Side-chain swaps in a nanobody against a bacterial Mrr-like N-terminal domain

The starting design was a 115-residue nanobody (VHH), modelled on a mostly helical face of a bacterial restriction system protein with an Mrr-like N-terminal domain. Nothing here was assayed: the structures and all effects on binding are computed predictions.

Target sequence: MTIPDYQTLMLPVLAIAAEGETRVPLVADKIANMVGLTEEEREQMLPSGKQRLLHNRIHWAKFYMTKAGLIKSPKRGLFIATDAGRTLLAKQPTSIDVELLKSYPTFVEFYGAASSGALSIETP

Starting nanobody: QLQLVESGGGLVQAGGSMRLSCAASRNIFLFRGGWHRQAPGKQRELVAKIFASITVYADSVKGRFTISRDNTKNTVYLQMNSLKVEDTAVYYCAAHDLFKKQDYWGQGTQVTVSS

The predicted pose of the binder on its target:
Amino acid sequence: MTIPDYQTLMLPVLAIAAEGETRVPLVADKIANMVGLTEEEREQMLPSGKQRLLHNRIHWAKFYMTKAGLIKSPKRGLFIATDAGRTLLAKQPTSIDVELLKSYPTFVEFYGAASSGALSIETP
Amino acid sequence: QLQLVESGGGLVQAGGSMRLSCAASRNIFLFRGGWHRQAPGKQRELVAKIFASITVYADSVKGRFTISRDNTKNTVYLQMNSLKVEDTAVYYCAAHDLFKKQDYWGQGTQVTVSS
Repeated sequence: MTIPDYQTLMLPVLAIAAEGETRVPLVADKIANMVGLTEEEREQMLPSGKQRLLHNRIHWAKFYMTKAGLIKSPKRGLFIATDAGRTLLAKQPTSIDVELLKSYPTFVEFYGAASSGALSIETP
Repeated sequence: QLQLVESGGGLVQAGGSMRLSCAASRNIFLFRGGWHRQAPGKQRELVAKIFASITVYADSVKGRFTISRDNTKNTVYLQMNSLKVEDTAVYYCAAHDLFKKQDYWGQGTQVTVSS
């Protein structure tokens, strides 16, 4: 079993954040359990050795959905689904990916700036 | 590898109420859960679905049926009120795994509404 990529993680991450305030380590535990990741897979690190791969991918999913207005951070390290995020979940989408996020004006503004090099970002 | 077992079906008078249960063999929080039904001679149709805390209903049951979930019991429920003869069908529990993109079905439970 491989660790899901950050786009595959968007819908699960949003669903967990819609239940209440949460944080990446708690989301990672829930997703690892539901996917059935082994101890070795849960401990898999980025090449840098600085962060677990699953945690990194959840951060990217959260970040992109924040730019789309689907998630907000009330305090450092905490996040929760917005009303827009709950509205998206109500549509029962099969998945969330960058193409879906392009339907949100705030994401298009972010993504256009990032694509033109106006913003410095790193993606997984 | 996910097993779903329905219970709670049977015979009920029109206007009555009935609650169906669907026990899952493991945690299904991140599954899309649902109830479908198939009446004699008709195709299977969606009745209700639930994902996280978000629910969706078929127009024919809106206001009368309520889908819910108890994650501590790995169970999805369908509360059916104001039952009509046309609600008579075999009711199937369904779950969709978002990660494996797989659907799982229960064996079905008969609901019969008599006038």

Numbering is sequential along each chain, with no antibody scheme. In CDR1, Asn27, Phe29, Leu30 and Phe31 covered the target surface around Ile16 and Met34, while Arg32 hydrogen-bonded to target Gln92 and the Pro93 backbone. In CDR2, Phe51 and Ile54 met target Leu89, and Ser53 hydrogen-bonded to target Glu19. CDR3 placed Leu98 on target Leu11 and Phe99 on a hydrophobic patch formed by target Pro4, Pro12, Ile31 and Val35. Each trial was made from, and compared with, the current lead, meaning the best design so far.

1. Phe29Glu replaced a CDR1 ring that lay against target Ile16 and Glu19. The swap was predicted to be strongly beneficial, and the variant became the current lead. Glu29 formed a salt bridge with target Lys30, while binder Phe99 added contacts with target Thr8 and Met34. Pairing with the nearby positive charge was probably worth more than the ring's packing.

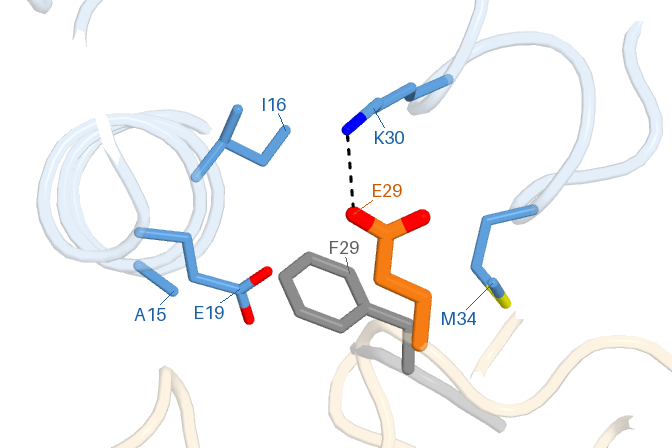
Phe29Glu near target Ile16, Glu19 and Lys30, with the old side chain gray, the new one orange and target residues blue. Dashes in these pictures mark polar contacts in a single prediction; the discussion ignores those that don't recur across predictions.

2. Glu29Trp, Leu30Val and Phe31Ser came together. Glu29 had paired with target Lys30, Leu30 had touched target Ile16 and Met34, and Phe31 had also rested on that methionine. The predicted effect was strongly negative. Val30 kept its predecessor's partners and added target Ala15, but Trp29 and Ser31 only grazed the surface. Losing the salt bridge and the aromatic packing could both have contributed.

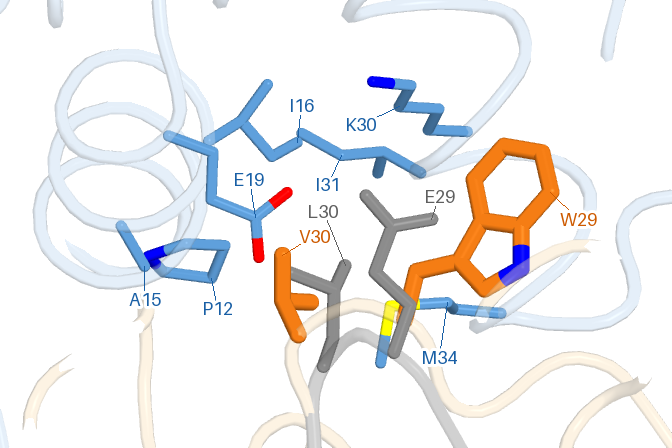
Leu30Val and Glu29Trp with target Ala15, Ile16, Glu19, Lys30 and Met34.

3. Phe99Ile changed the CDR3 residue covering target Pro4, Thr8, Pro12, Met34 and Val35. This was predicted to be highly deleterious. Ile99 still met target Pro4, Pro12 and Val35 but fell short of Thr8 and Met34, suggesting that in this background the smaller side chain covered too little of the patch.

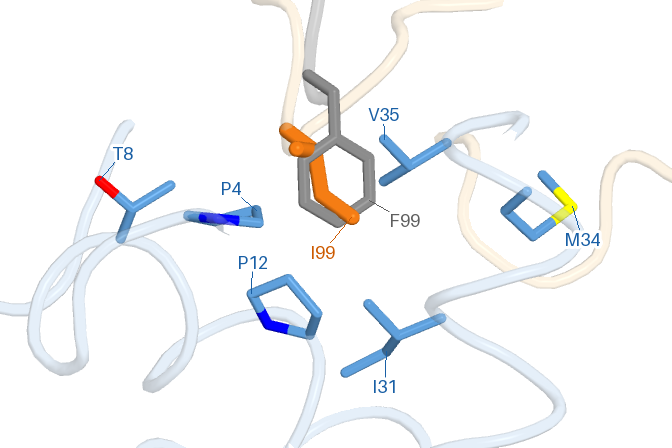
Phe99Ile with target Pro4, Thr8, Pro12, Met34 and Val35.

4. Phe99Tyr added a hydroxyl to the same ring on the same patch, and the predicted effect was negative. Tyr99 lost target Pro12. Target Met34 also lost its contact with binder Phe31 and a backbone hydrogen bond from binder Arg26. A polar tip in these nonpolar surroundings may have shifted the fit.

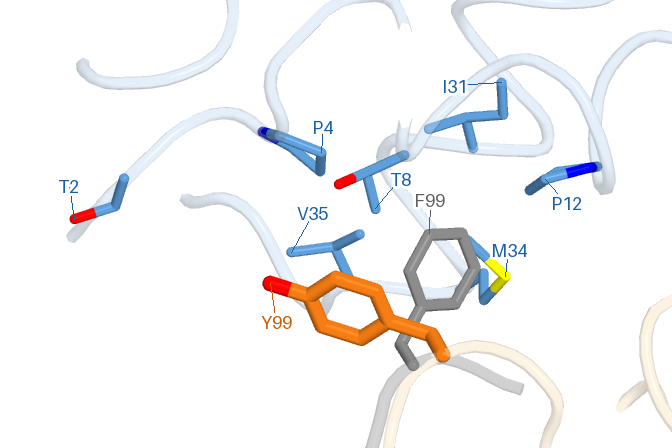
Phe99Tyr beside target Pro4, Thr8, Pro12 and Met34.

5. Phe99Leu put an aliphatic group where the ring had spanned target Pro4, Pro12 and their neighbours. A large negative effect was predicted. The model could not place this variant reliably, so there were no trustworthy contacts to explain the result.

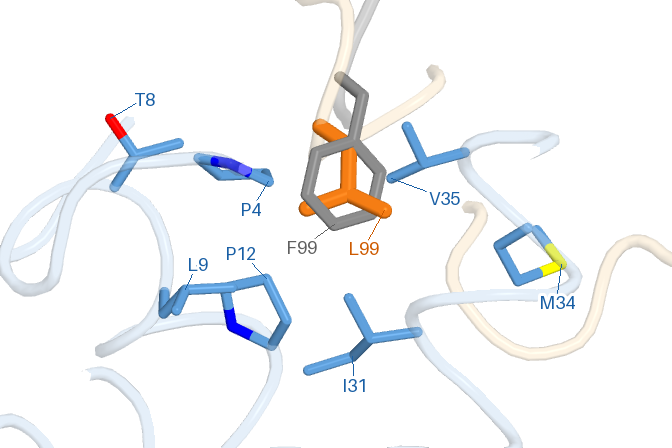
Phe99Leu with target Pro4, Pro12, Ile31 and Val35.

6. Phe99Thr exchanged the ring on that hydrophobic patch for a small, polar side chain. It was predicted to be severely deleterious, and the binding geometry was again uncertain. On chemical grounds, threonine probably offered too little nonpolar surface.

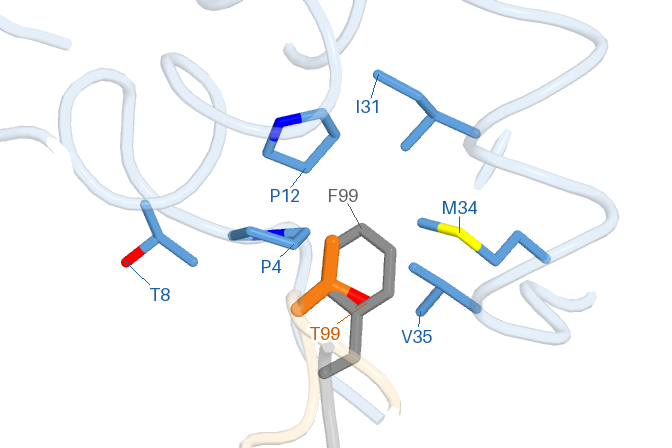
Phe99Thr with target Pro4, Pro12, Met34 and Val35.

7. Leu98Lys altered the CDR3 residue resting on target Leu11. The predicted effect was strongly negative. No dependable arrangement of the complex emerged, although the cost of bringing a charge against a hydrophobic residue is a plausible cause.

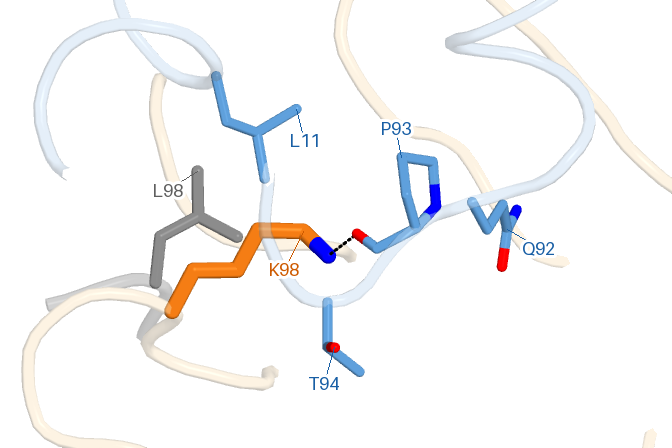
Leu98Lys near target Leu11, Gln92, Pro93 and Thr94.

8. Leu30Tyr enlarged the CDR1 side chain that sat against target Ile16 and Met34. The swap was predicted to be highly deleterious. Tyr30 kept both partners, reached target Lys30 and hydrogen-bonded to target Glu19. However, binder Glu29 lost its salt bridge, binder Phe31 left target Met34, and binder Phe99 left target Thr8. The larger ring seems to have gained its contacts at the expense of more valuable ones.

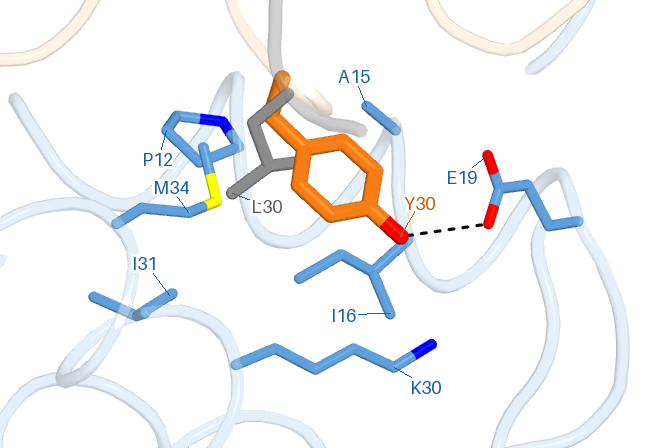
Leu30Tyr among target Ile16, Glu19, Lys30 and Met34.

9. Phe31Tyr added a hydroxyl to the CDR1 ring lying on target Met34. The predicted effect was positive, and the swap joined Glu29 in the current lead. Tyr31 stayed on the methionine, a good partner for aromatic rings, and binder Leu30 picked up target Ile31. No hydrogen bond from the hydroxyl to the target appeared, so the contacts explain little beyond a possibly snugger loop.

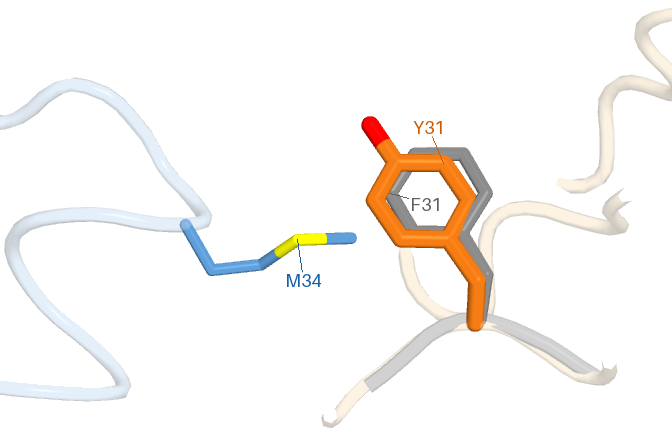
Phe31Tyr beside target Met34.

10. Phe51Leu shrank a CDR2 residue that touched target Ala15 and Leu89. It was predicted to be beneficial and was carried forward. Leu51 kept only the alanine contact, but binder Ala52 now met target Glu19 and binder Val56 met target Gln92. Removing bulk may have let the rest of CDR2 settle closer.

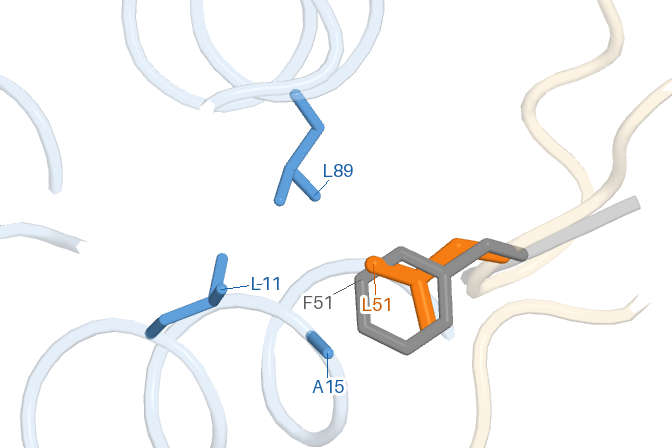
Phe51Leu with target Leu11, Ala15 and Leu89.

11. Gly33Met, Thr55Ala and Phe99Ile were combined. Binder Gly33 and Thr55 had no consistent target contact, while Phe99 by now touched target Pro4, Thr8, Leu9, Pro12, Ile31 and Val35. The predicted effect was positive, and all three entered the current lead. Ile99 lay on target Pro4, Pro12, Ile31, Met34 and Val35, while Met33 and Ala55 still made no lasting contact. Elsewhere in the binder, Leu51 moved from target Ala15 to Leu89, Ile54 gained a backbone hydrogen bond to target Gln92, and Asp97 reached target Met34. Phe99Ile alone had been strongly unfavorable in trial 3, so the accompanying swaps, or those adopted in between, may have repositioned the loops to suit it. No single swap can be credited.

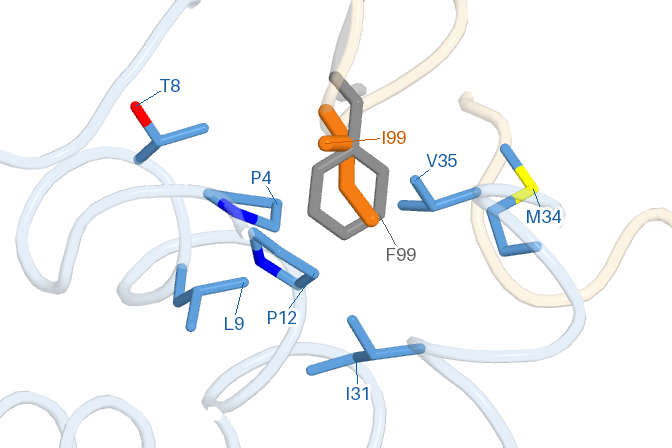
Phe99Ile with target Pro4, Pro12, Ile31, Met34 and Val35.

12. Ile99Asn put an amide in place of the isoleucine on target Pro4, Pro12, Ile31, Met34 and Val35. This was predicted to be strongly deleterious. Asn99 made only glancing contact with target Pro4, Thr8 and Val35, and binder Ile54 lost its backbone hydrogen bond. As the two side chains are of broadly similar size, polarity was the likely problem.

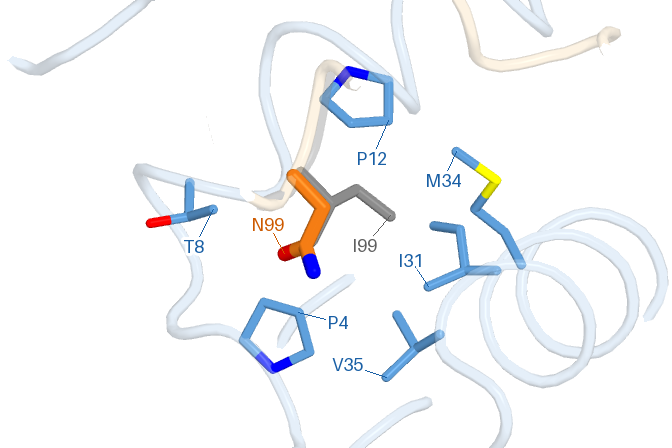
Ile99Asn near target Pro4, Thr8, Pro12 and Val35.

13. Arg32Gln, Ile54Gln and Leu98Val changed all three CDRs. Arg32 had hydrogen-bonded to target Gln92 and the Pro93 backbone, Ile54 had lain along target Arg86, Leu89 and Ala90, and Leu98 had touched target Leu11 and Pro12. Together they had a large negative predicted effect. Gln32 bonded only to target Gln92, Gln54 lost target Arg86, and Val98 kept both partners. The missing bond to Pro93 and the reduced packing at position 54 are reasonable suspects, though neither was isolated here.

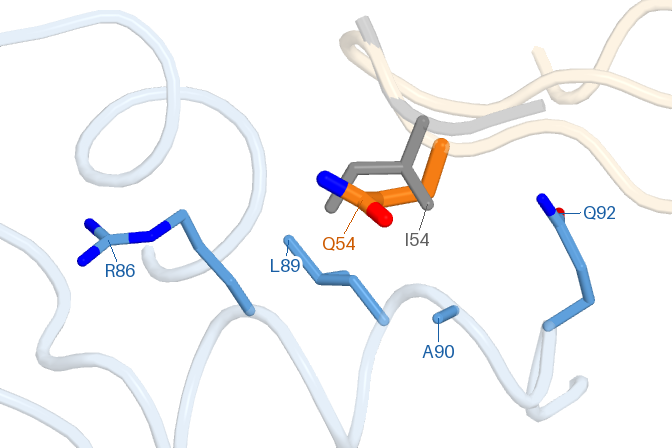
Ile54Gln with target Arg86, Leu89, Ala90 and Gln92.

14. Glu29Tyr, Ala52Asn and Ile54Ser replaced, respectively, the partner of target Lys30, a contact with target Glu19, and the side chain along target Arg86, Leu89 and Ala90. The set was predicted to be highly deleterious. Tyr29 touched the lysine without a salt bridge, and Ser54 kept only Ala90 of its three packing partners. Asn52 hydrogen-bonded to target Glu19 and the Ala15 backbone, but binder Ser53 lost its own bonds to that glutamate. The new hydrogen bonds apparently could not repay the combined losses.

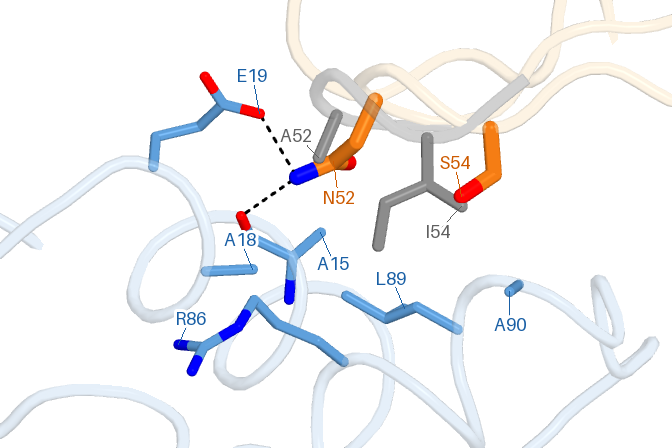
Ile54Ser and Ala52Asn with target Ala15, Glu19, Arg86, Leu89 and Ala90.

15. Leu98Phe introduced a ring where leucine met target Leu11 and Pro12. The predicted effect was negative. Phe98 kept target Leu11 but traded Pro12 for Thr94. Binder Leu30 also lost target Pro12, and binder Ile99 lost target Met34, which suggests that the extra bulk disturbed the neighbouring hydrophobic packing.

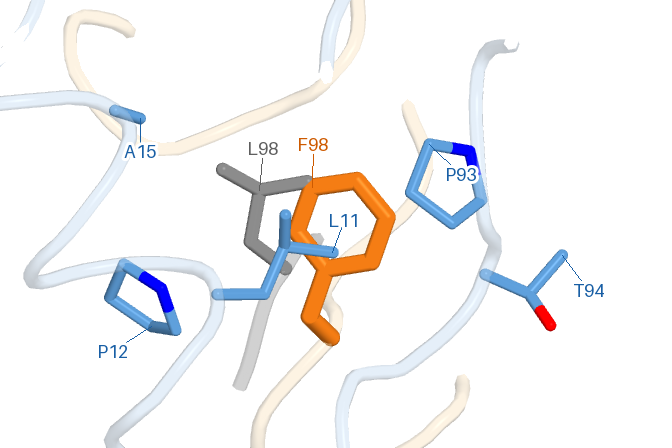
Leu98Phe near target Leu11, Pro12 and Thr94.

16. Arg32Leu removed the CDR1 guanidinium group that bonded to target Gln92 and the Pro93 backbone. It was predicted to be deleterious. Leu32 still touched the glutamine but made neither bond, and binder Ile54 lost its backbone bond as well. A new hydrogen bond from binder Lys49 to target Gln92 was apparently not enough to compensate.

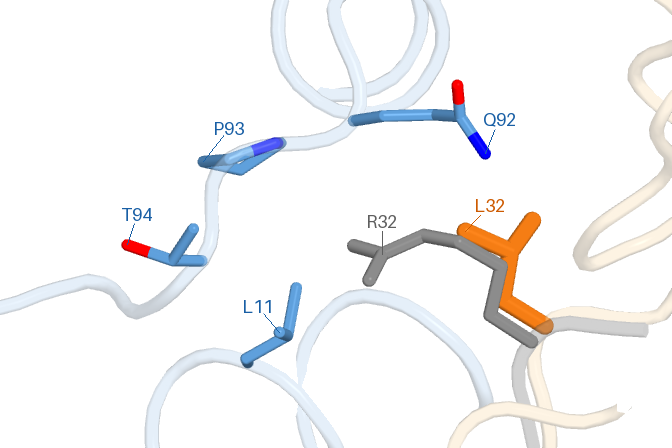
Arg32Leu with target Leu11, Gln92, Pro93 and Thr94.

17. Arg32Val put a short, branched residue in place of the same link to target Gln92 and Pro93. Here too the predicted effect was negative. Val32 only brushed the glutamine, although binder Arg69 gained a salt bridge with target Glu19. Taken with trial 16, this suggests that position 32 needs both reach and hydrogen-bond donors.

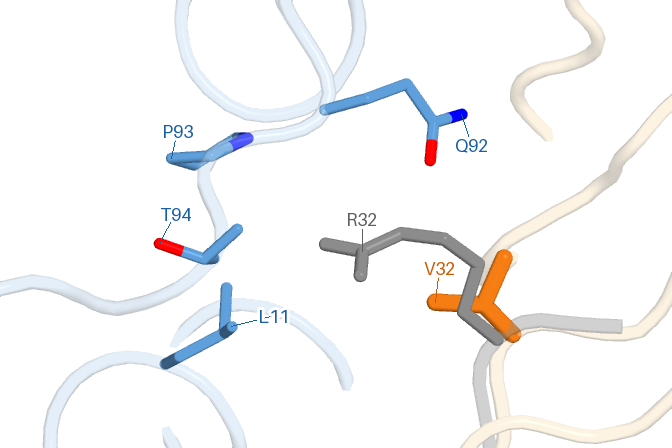
Arg32Val beside target Gln92, Pro93 and Thr94.

18. Glu29Phe restored the original ring in place of the glutamate paired with target Lys30. The reversal was predicted to be strongly deleterious. Phe29 lay against target Ile16 and Lys30 with no salt bridge, and the hydrogen bonds from binder Arg26 to the target Asn33 backbone and from binder Ile54 to target Gln92 disappeared. This mirrored trial 1 and supports the charge pair as the likely source of that gain.

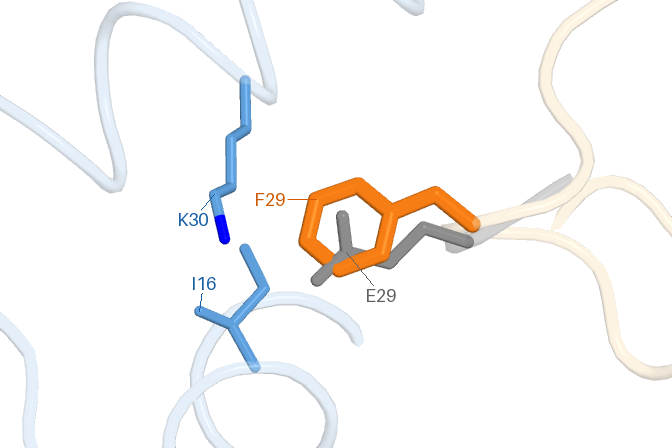
Glu29Phe with target Ile16 and Lys30.

The best design overall came from trial 11 and carried Phe29Glu, Phe31Tyr, Gly33Met, Phe51Leu, Thr55Ala and Phe99Ile. Their combined predicted effect relative to the start was strongly positive, and the interface was modelled with confidence.

Final nanobody: QLQLVESGGGLVQAGGSMRLSCAASRNIELYRMGWHRQAPGKQRELVAKILASIAVYADSVKGRFTISRDNTKNTVYLQMNSLKVEDTAVYYCAAHDLIKKQDYWGQGTQVTVSS

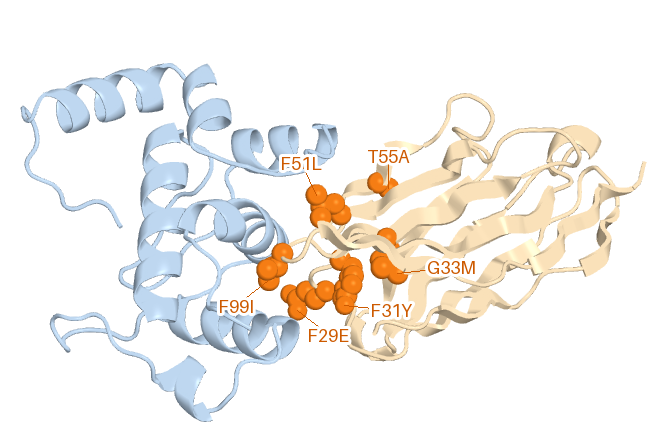
The final complex, with the target pale blue, the binder pale orange and side chains that differ from the start as orange spheres.

For this target, the predictions favor a fitted hydrophobic centre flanked by specific polar contacts. On the binder, that means glutamate at 29 to pair with target Lys30, and arginine at 32 to reach target Gln92 and the Pro93 backbone. Between them, the preferred residues were leucine at 30 on target Ile16 and Met34, tyrosine at 31 on that same methionine, and leucine at 98 on target Leu11 and Pro12. Position 99 called for a nonpolar side chain on the patch around target Pro4, Pro12 and Val35, but the shape depended on context: phenylalanine beat every single swap tried against it, and isoleucine was accepted only alongside other changes.

In CDR2, the predictions favor leucine over phenylalanine at 51. Binder Ile54 along target Leu89 and Ala90, and binder Ser53 on target Glu19, look worth keeping, though the first was changed only in combinations and the second never. The models argue against aromatic rings at 29, a bulky ring at 30 or 98, lysine at 98, polar groups at 99, and aliphatic residues at 32. They also caution against any new hydrogen bond that comes at the cost of the salt bridge to target Lys30.